Changing a nanobody's loops against a clostridial A/B barrel protein

The target is a stress-response A/B barrel domain-containing protein from Clostridia: MVRHIIFWTFSDKVNDSNRKEVLKMMSDSVKNLVGKIPGLIKAEIGENFADSDCDFVFYAEFERMENIPAFQVHPLHIAHKERSAPYVKTRFVADYVSE

The starting binder is a 124-residue nanobody: QVQLVESGGSLVQPGGSLRLSCAASGRGFSIFVIGWFRQAPGKEREFVAAINLFGGSTNYADSAKGRFTLSRDNTKNTVYLQMNSLKPDDTAVYYCAALLENDDSPDPSKYDYWGQGTQVTVSS

Structure prediction before any mutation:
């Protein structure tokens, strides 16, 4: 099992009044990719509740390492990135293998 | 940290073409923007073009529009600057730079990391 995790911060276009709507849009957007992008087993968005430098997390599971670069260029993932681009500022990525 | 290596700079005749490459390593997925800047002798470093690696948008200086094209190789963390219809005024050292925030800025002071540069000379 290959795991792809991204820790995100919000851009200044996200505030208390729209945060839940933005998170719901992103969550629905990534869940819709499962079953449509080869090798993508699971995809979710989680809001961080820890007192830390991260606002939300993208968590994905892939069958094989090669699925990640294929995911990066897949048209449905690109469309997700375009929808999300206004609302994100920084990211940190971790990829690892685990059972 | 992020390391950037430019290549492809050369001597060309006016009207000629060159393709510059910027290869990024270290924290590649954290890079939002790769920008190209240039500096001629005795002048300040000026913005040429930038590409947002997340959303895909491009931004070109007026001097570059219609002549220069950004592209990327998603499999190699490499950005290309295709330069066509080169003029003597394009003679400069070309630098690529990386910005780790989602900020579409032509201001060189915003960029976090810089390459060492590649020389482009346009002369008869």
């Amino acid at each position: 099992m290959v795991r792809h995790i991204i820790f995100w911060t919000f851009s200044d276009k996200v505030n208390d009044s729209n945060r839940k709507e933005v998170l719901k849009m992103m969550s629905d957007s990534v869940k819709n990719l499962v079953g449509k992008i080869p090798g993508l087993i699971k995809a979710e968005i989680g809001e961080n509740f820890a007192d830390s430098d991260c606002d939300f997390v993208f968590y994905a599971e892939f069958e094989r390492m090669e699925n990640i670069p294929a995911f990066q260029v897949h048209p449905l993932h690109i469309a997700h990135k375009e929808r999300s681009a206004p609302y994100v500022k920084t990211r940190f990525v971790a990829d690892y293998v685990s059972e | 940290q992020v390391q950037l290596v430019e290549s492809g700079g050369s001597l060309v005749q006016p009207g000629g073409s060159l393709r510059l490459s910027c290869a990024a390593s270290g924290r590649g997925f954290s890079i939002f923007v790769i920008g190209w800047f240039r500096q001629a002798p005795g002048k300040e470093r000026e913005f040429v073009a930038a590409i947002n690696l997340f959303g895909g948008s491009t931004n070109y200086a007026d001097s570059a529009k219609g002549r220069f094209t950004l592209s990327r190789d998603n499999t190699k963390n490499t950005v290309y600057l295709q330069m066509n219809s080169l003029k003597p005024d394009d003679t400069a050292v070309y630098y690529c730079a990386a910005l780790l925030e989602n900020d579409d800025s032509p201001d060189p002071s915003k960029y976090d990391y810089w390459g060492q540069g590649t020389q482009v000379t346009v002369s008869s």

The site combines a helical stretch of the target, including Lys81, Ser84 and Ala85, with Val88 in a loop, the strand from Lys89 to Val93, and Trp8 on another strand. The nanobody meets it mainly through Phe29 and Phe32 in CDR1, Phe54 in CDR2 and Asn102 in CDR3. Numbering is sequential along each chain and follows no antibody scheme. All structures and outcomes here are computed predictions, and none is measured experimentally. Each variant is compared with the parent, meaning the best design up to that point.

Ser30Gln + Phe54Glu is disfavored by the calculation. The binder's Ser30 only grazes the target, but Phe54 nestles among target Trp8, Lys81, Ser84, Ala85 and Val88. The variant cannot be placed reliably, so its contacts are unknown. A carboxylate in that largely nonpolar pocket is the likelier problem, though the changes are not separated.

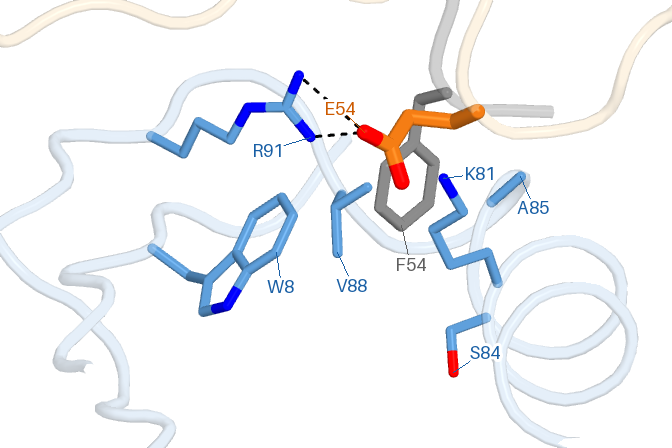
Phe54Glu near target Trp8, Lys81, Ser84, Ala85 and Val88, with the old side chain gray, the new one orange and target residues blue. Dashes in these pictures mark polar contacts in a single prediction; some don't hold up in repeat predictions, and the text doesn't count them.

Phe32Glu + Glu101Tyr is predicted to be strongly deleterious. The parent's Phe32 lies against target Trp8 and the run from Val88 to Arg91, while Glu101 in CDR3 hardly reaches Lys89 and Thr90. No trustworthy binding geometry emerges. Replacing a well-packed ring with a charge may be costly, but the tyrosine could contribute too.

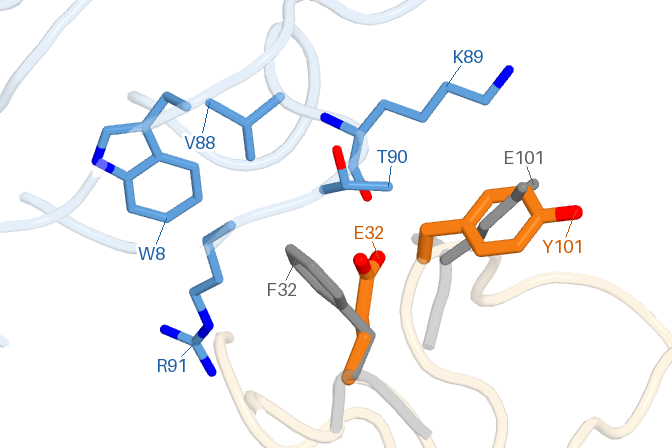
Phe32Glu + Glu101Tyr overlaid on the parent's pose, with target Trp8 and Val88 through Arg91.

Phe29Tyr + Glu101Asp is predicted to be neutral. Tyr29 keeps the phenylalanine's contacts with target Gln72 and Val93 and its backbone hydrogen bond to Arg91, and adds a hydrogen bond to Gln72. The shorter Asp101 rests against target Lys89. These conservative changes bring no net gain, and the parent stays.

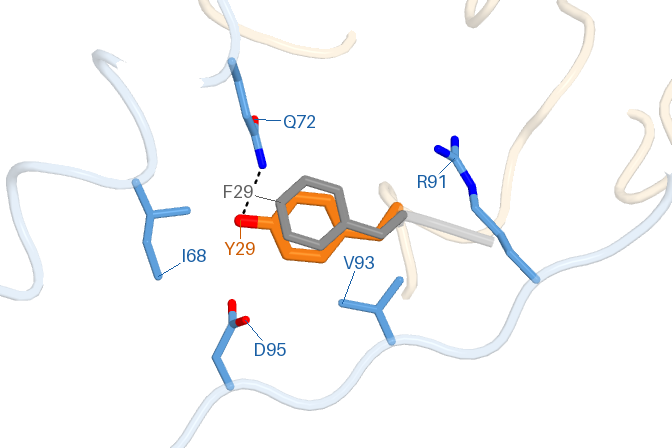
Phe29Tyr beside target Gln72, Arg91 and Val93.

Ser30Glu + Phe32Leu is computed to be favorable. Glu30 reaches further than serine, lying against target Phe92 and hydrogen bonding to the backbone of Val93. Leu32 keeps Thr90 and Arg91 but gives up the ring's contacts with Trp8, Val88 and Lys89. A firmer hold on the strand may outweigh that loss, or the smaller side chain may simply fit better. Both changes are carried forward.

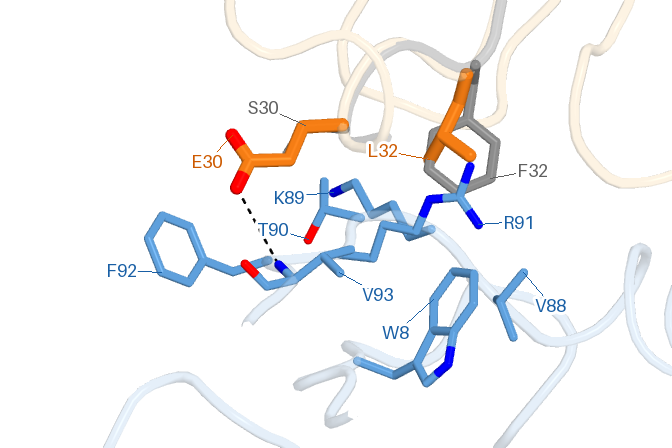
Ser30Glu + Phe32Leu along target Val88 through Val93, with Trp8.

Ile31Thr + Leu32Phe is expected to hurt badly. In the parent, Ile31 just brushes target Arg91 and Leu32 sits on Thr90 and Arg91; the variant's position is too uncertain to interpret. Phenylalanine was accommodated at 32 in the starting design, so either the polar threonine is harmful or the ring suits the altered loop less well.

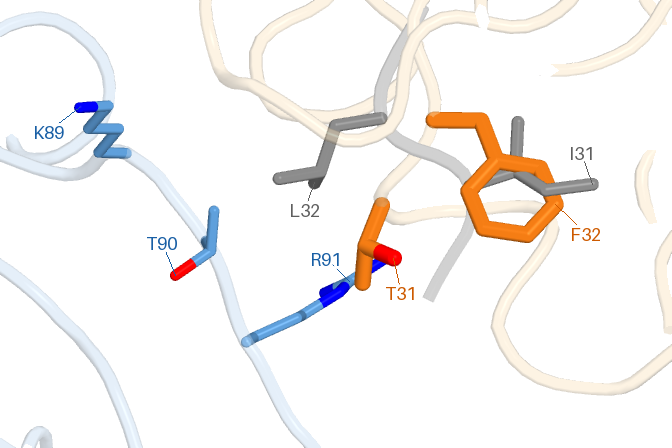
Ile31Thr + Leu32Phe overlaid on the parent's pose, beside target Lys89, Thr90 and Arg91.

Phe29Tyr, this time alone, is predicted to be tolerated, with no real gain. The backbone hydrogen bond to target Arg91 and the contact with Val93 persist, while the contact with Gln72 drops away. That suggests Gln72 matters little here. The parent keeps Phe29.

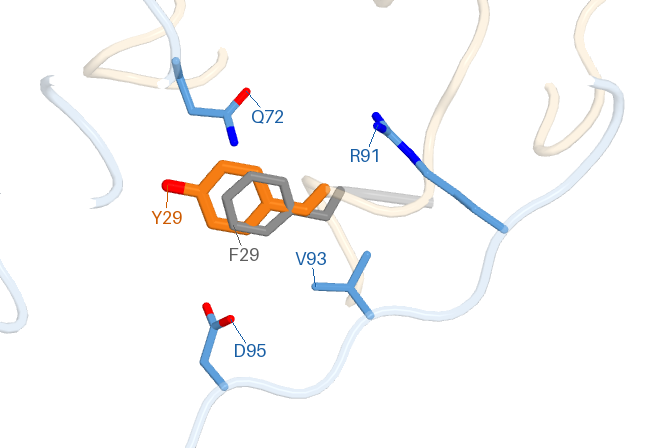
Phe29Tyr with target Gln72, Arg91, Val93 and Asp95.

Phe29Leu + Leu32Tyr is heavily disfavored by the calculation. The changes remove the ring next to target Gln72 and Val93 and put a larger, hydroxyl-bearing one where leucine meets Thr90 and Arg91. The model finds no convincing arrangement. Crowding at 32 is plausible, but this is another pair whose effects cannot be divided.

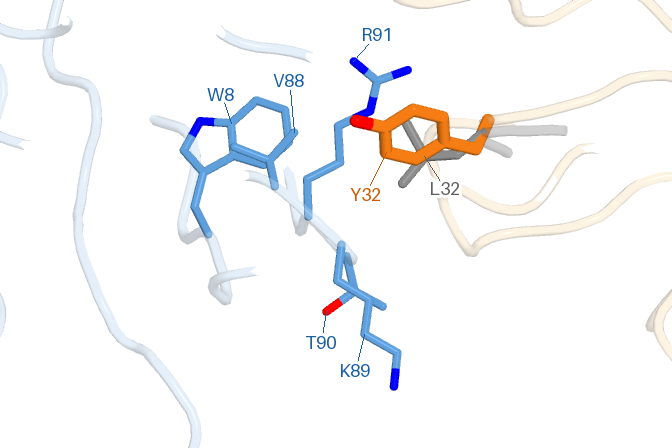
Leu32Tyr near target Trp8 and Val88 through Arg91.

Phe29Asn + Phe54Tyr is predicted to be beneficial. Asn29 loses target Gln72 yet retains Val93 and the backbone hydrogen bond to Arg91, so those contacts need no ring. Tyr54 preserves the phenylalanine's packing in the Trp8 pocket and adds a hydrogen bond to target Ser84. Giving that serine a partner while keeping the pocket filled is a reasonable explanation, although Asn29 may share the credit. This variant becomes the parent.

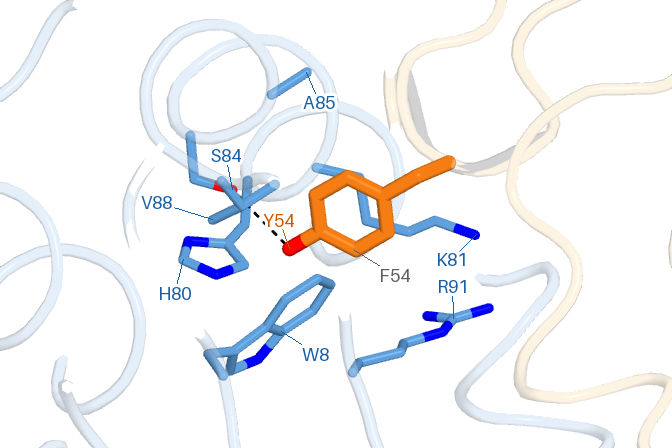
Phe54Tyr among target Trp8, Lys81, Ser84, Ala85 and Val88.

Gly55Trp is predicted to be severely damaging. The CDR2 glycine scarcely meets target Lys81, Glu82 and Ala85, whereas tryptophan presses against them, and the neighboring Tyr54 loses its packing on Ser84. The added bulk probably disturbs how the tyrosine sits, and the loop may also need glycine's backbone freedom. More contact does not guarantee a better fit.

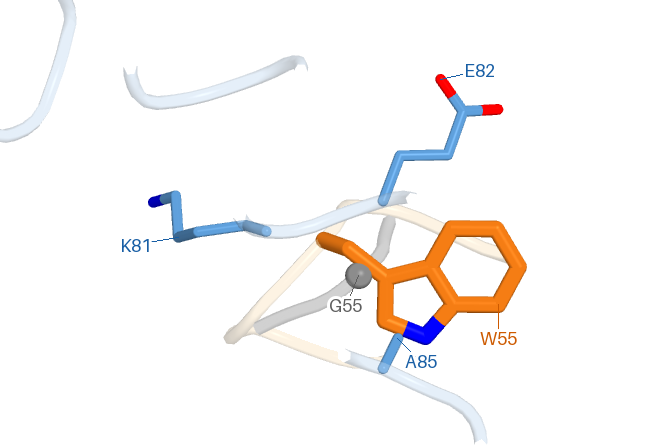
Gly55Trp against target Lys81, Glu82 and Ala85.

Asn29Val + Asn102Gln is computed to be unfavorable. Val29 makes the same contacts as asparagine. The parent's Asn102 hydrogen bonds to the backbone of target Ala85 and Val88; the longer Gln102 keeps the bond to Ala85 and the main-chain pairing with Lys89, but merely touches Val88. That lost bond may be the cost. Elsewhere Ile31 gains a backbone hydrogen bond to Arg91 and Leu32 reaches Trp8, without rescuing the variant.

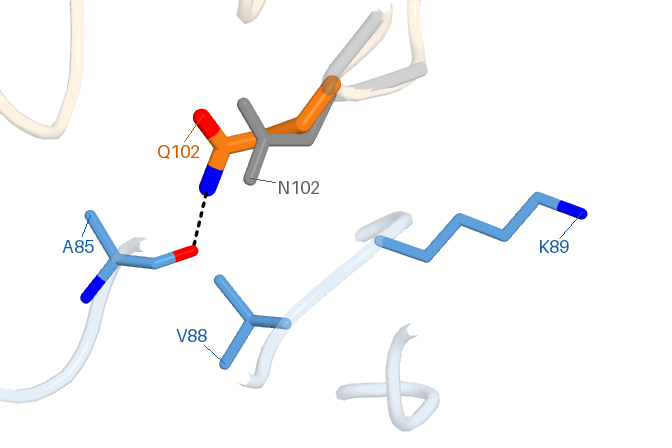
Asn102Gln beside target Ala85, Val88 and Lys89.

Tyr54Phe + Leu100Val is expected to hurt. Phe54 fills the same pocket but cannot hydrogen bond to target Ser84, while position 100 in CDR3 stays at the fringe of Lys89 and Thr90 with either residue. Ile31 and Leu32 again pick up Arg91 and Trp8, respectively. The result supports a role for the tyrosine hydroxyl, though valine could have its own effect on CDR3.

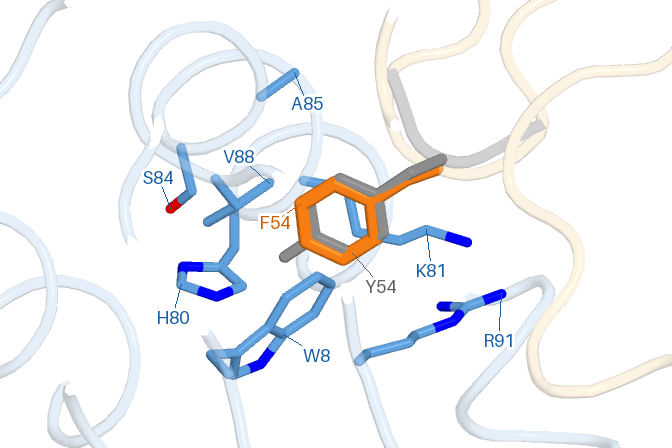
Tyr54Phe with target Trp8, Lys81, Ser84, Ala85 and Val88.

The calculation disfavors Glu101Lys + Asn102Gln. Gln102 once more lacks the hydrogen bond to the backbone of target Val88. Position 101 moves from contact with Thr90 to contact with Lys89, setting one positive side chain beside another. Either the missing bond or the charge reversal could be responsible.

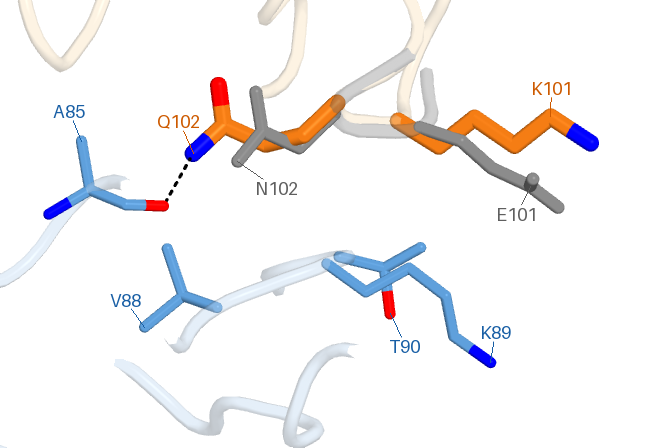
Glu101Lys + Asn102Gln near target Ala85, Val88, Lys89 and Thr90.

Tyr54Ser is predicted to be highly deleterious, and no dependable placement is found. Serine retains a hydroxyl but is far too short to fill the space between target Trp8, Lys81, Ala85 and Val88. Since this is a single change, it is good evidence that a hydroxyl cannot substitute for the whole tyrosine side chain.

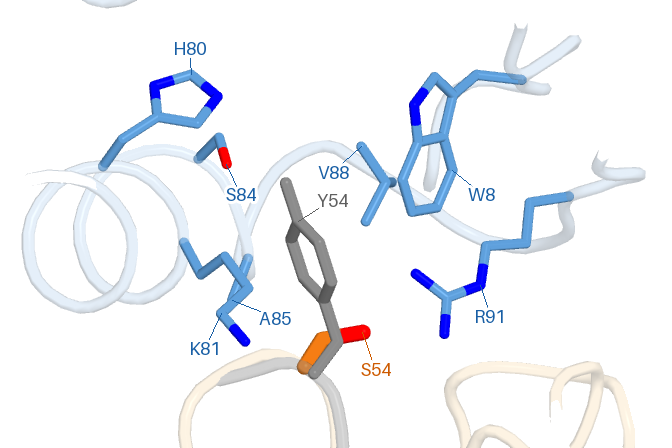
Tyr54Ser overlaid on the parent's pose, among target Trp8, Lys81, Ser84, Ala85 and Val88.

Tyr54Trp + Leu100His is computed to be very unfavorable. Trp54 still touches target Trp8, Lys81 and Ala85, hydrogen bonds to Ser84, and adds a bond to the Lys81 backbone. However, it loses its packing with Ser84 and Val88 and meets Arg91 instead, while binder Asn29 comes off Val93. His100 remains peripheral. The larger ring may shift the binder, but the contacts alone do not explain so large a penalty.

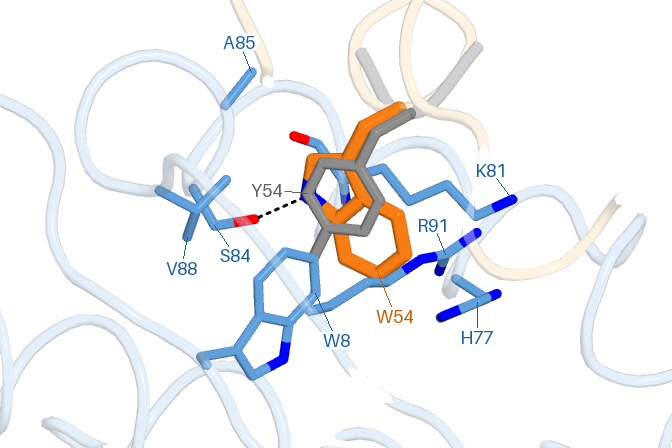
Tyr54Trp with target Trp8, Lys81, Ser84, Ala85, Val88 and Arg91.

Glu30Tyr + Tyr54Thr is expected to hurt a great deal. The parent's Glu30 lies against target Phe92 and its Tyr54 occupies the Trp8 pocket; with both replaced, the modelled complex is unreliable. Threonine presumably leaves the pocket underfilled, as serine would, so little can be concluded about Tyr30.

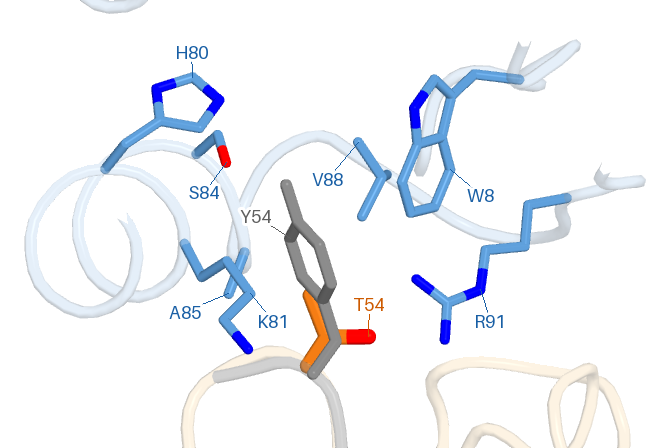
Tyr54Thr overlaid on the parent's pose, near target Trp8, Lys81, Ser84, Ala85 and Val88.

Leu32Met is predicted to be advantageous. Leucine in this parent contacts only target Arg91, whereas methionine reaches Trp8 as well, and binder Ile31 gains a backbone hydrogen bond to Arg91. A long, flexible, unbranched side chain seems to span this gap comfortably. Similar contacts appeared in some disfavored variants, so they are no guarantee on their own. Met32 is carried forward.

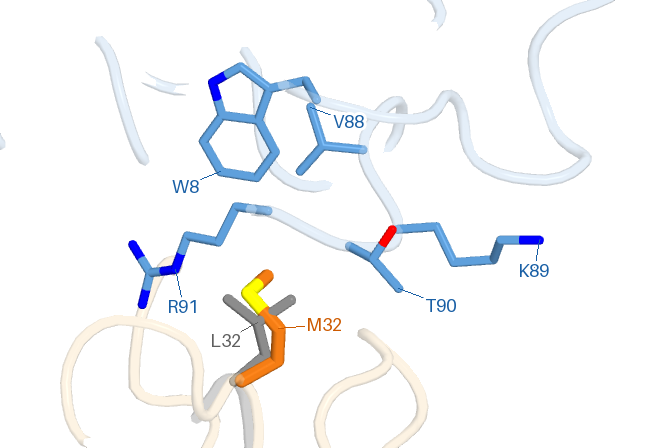
Leu32Met beside target Trp8, Thr90 and Arg91.

Glu101Tyr on its own is computed to be unfavorable. The parent's glutamate lies against target Lys89 and Thr90, and tyrosine keeps only Lys89. Removing a negative charge near that lysine may also matter, although no salt bridge is modelled. Glu101 stays.

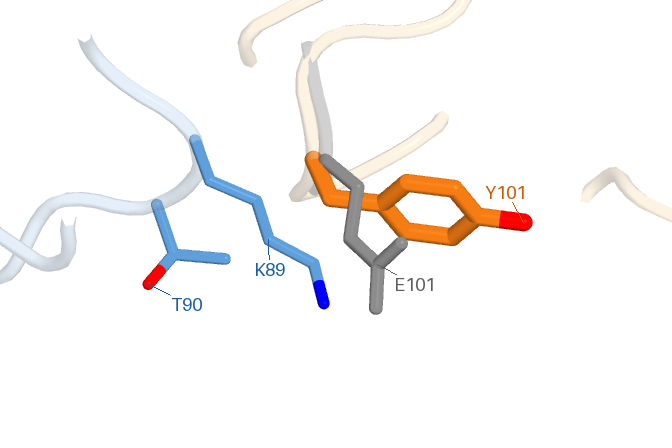
Glu101Tyr next to target Lys89 and Thr90.

The best design overall carries Phe29Asn + Ser30Glu + Phe32Met + Phe54Tyr and is strongly favored over the start by the calculation: QVQLVESGGSLVQPGGSLRLSCAASGRGNEIMVIGWFRQAPGKEREFVAAINLYGGSTNYADSAKGRFTLSRDNTKNTVYLQMNSLKPDDTAVYYCAALLENDDSPDPSKYDYWGQGTQVTVSS

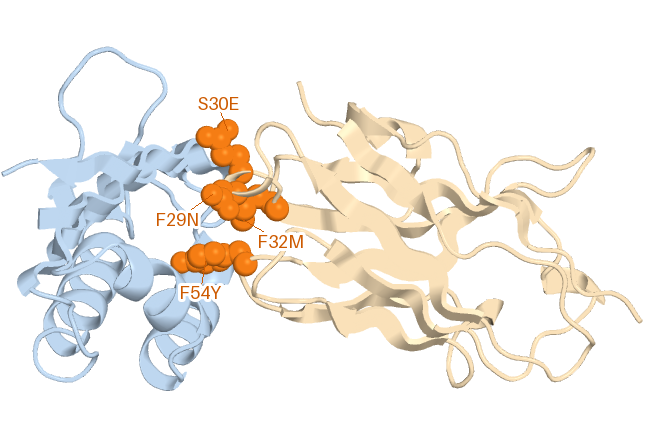
The whole final complex, with the target pale blue, the binder pale orange and side chains that differ from the start shown as orange spheres.

The predicted interface is only moderately confident. It includes a framework contact from binder Asn74 to target Val73, and leaves binder Arg72 close to the like-charged target Lys81.

The predictions favor a binder that fills the pocket beside target Trp8 and follows the neighboring strand with backbone hydrogen bonds. Position 54 does best with tyrosine, whose ring occupies the pocket while its hydroxyl reaches Ser84, with glycine kept at 55. Position 32 favors a flexible hydrophobic residue, methionine, against Trp8 and Arg91. The backbone at 29 and 31 holds Arg91, with no need for a ring at 29, and Glu30 meets Phe92 and Val93. In CDR3, the favored arrangement is an acidic residue at 101 near Lys89 and asparagine at 102, which has the length to bond to the backbone of both Ala85 and Val88. The clearest things to avoid are a small residue at 54, bulk at 55 and tyrosine at 101. On the weaker evidence of paired changes, the predictions also discourage glutamate or tryptophan at 54, glutamate or a return to rings at 32, lysine at 101 and glutamine at 102.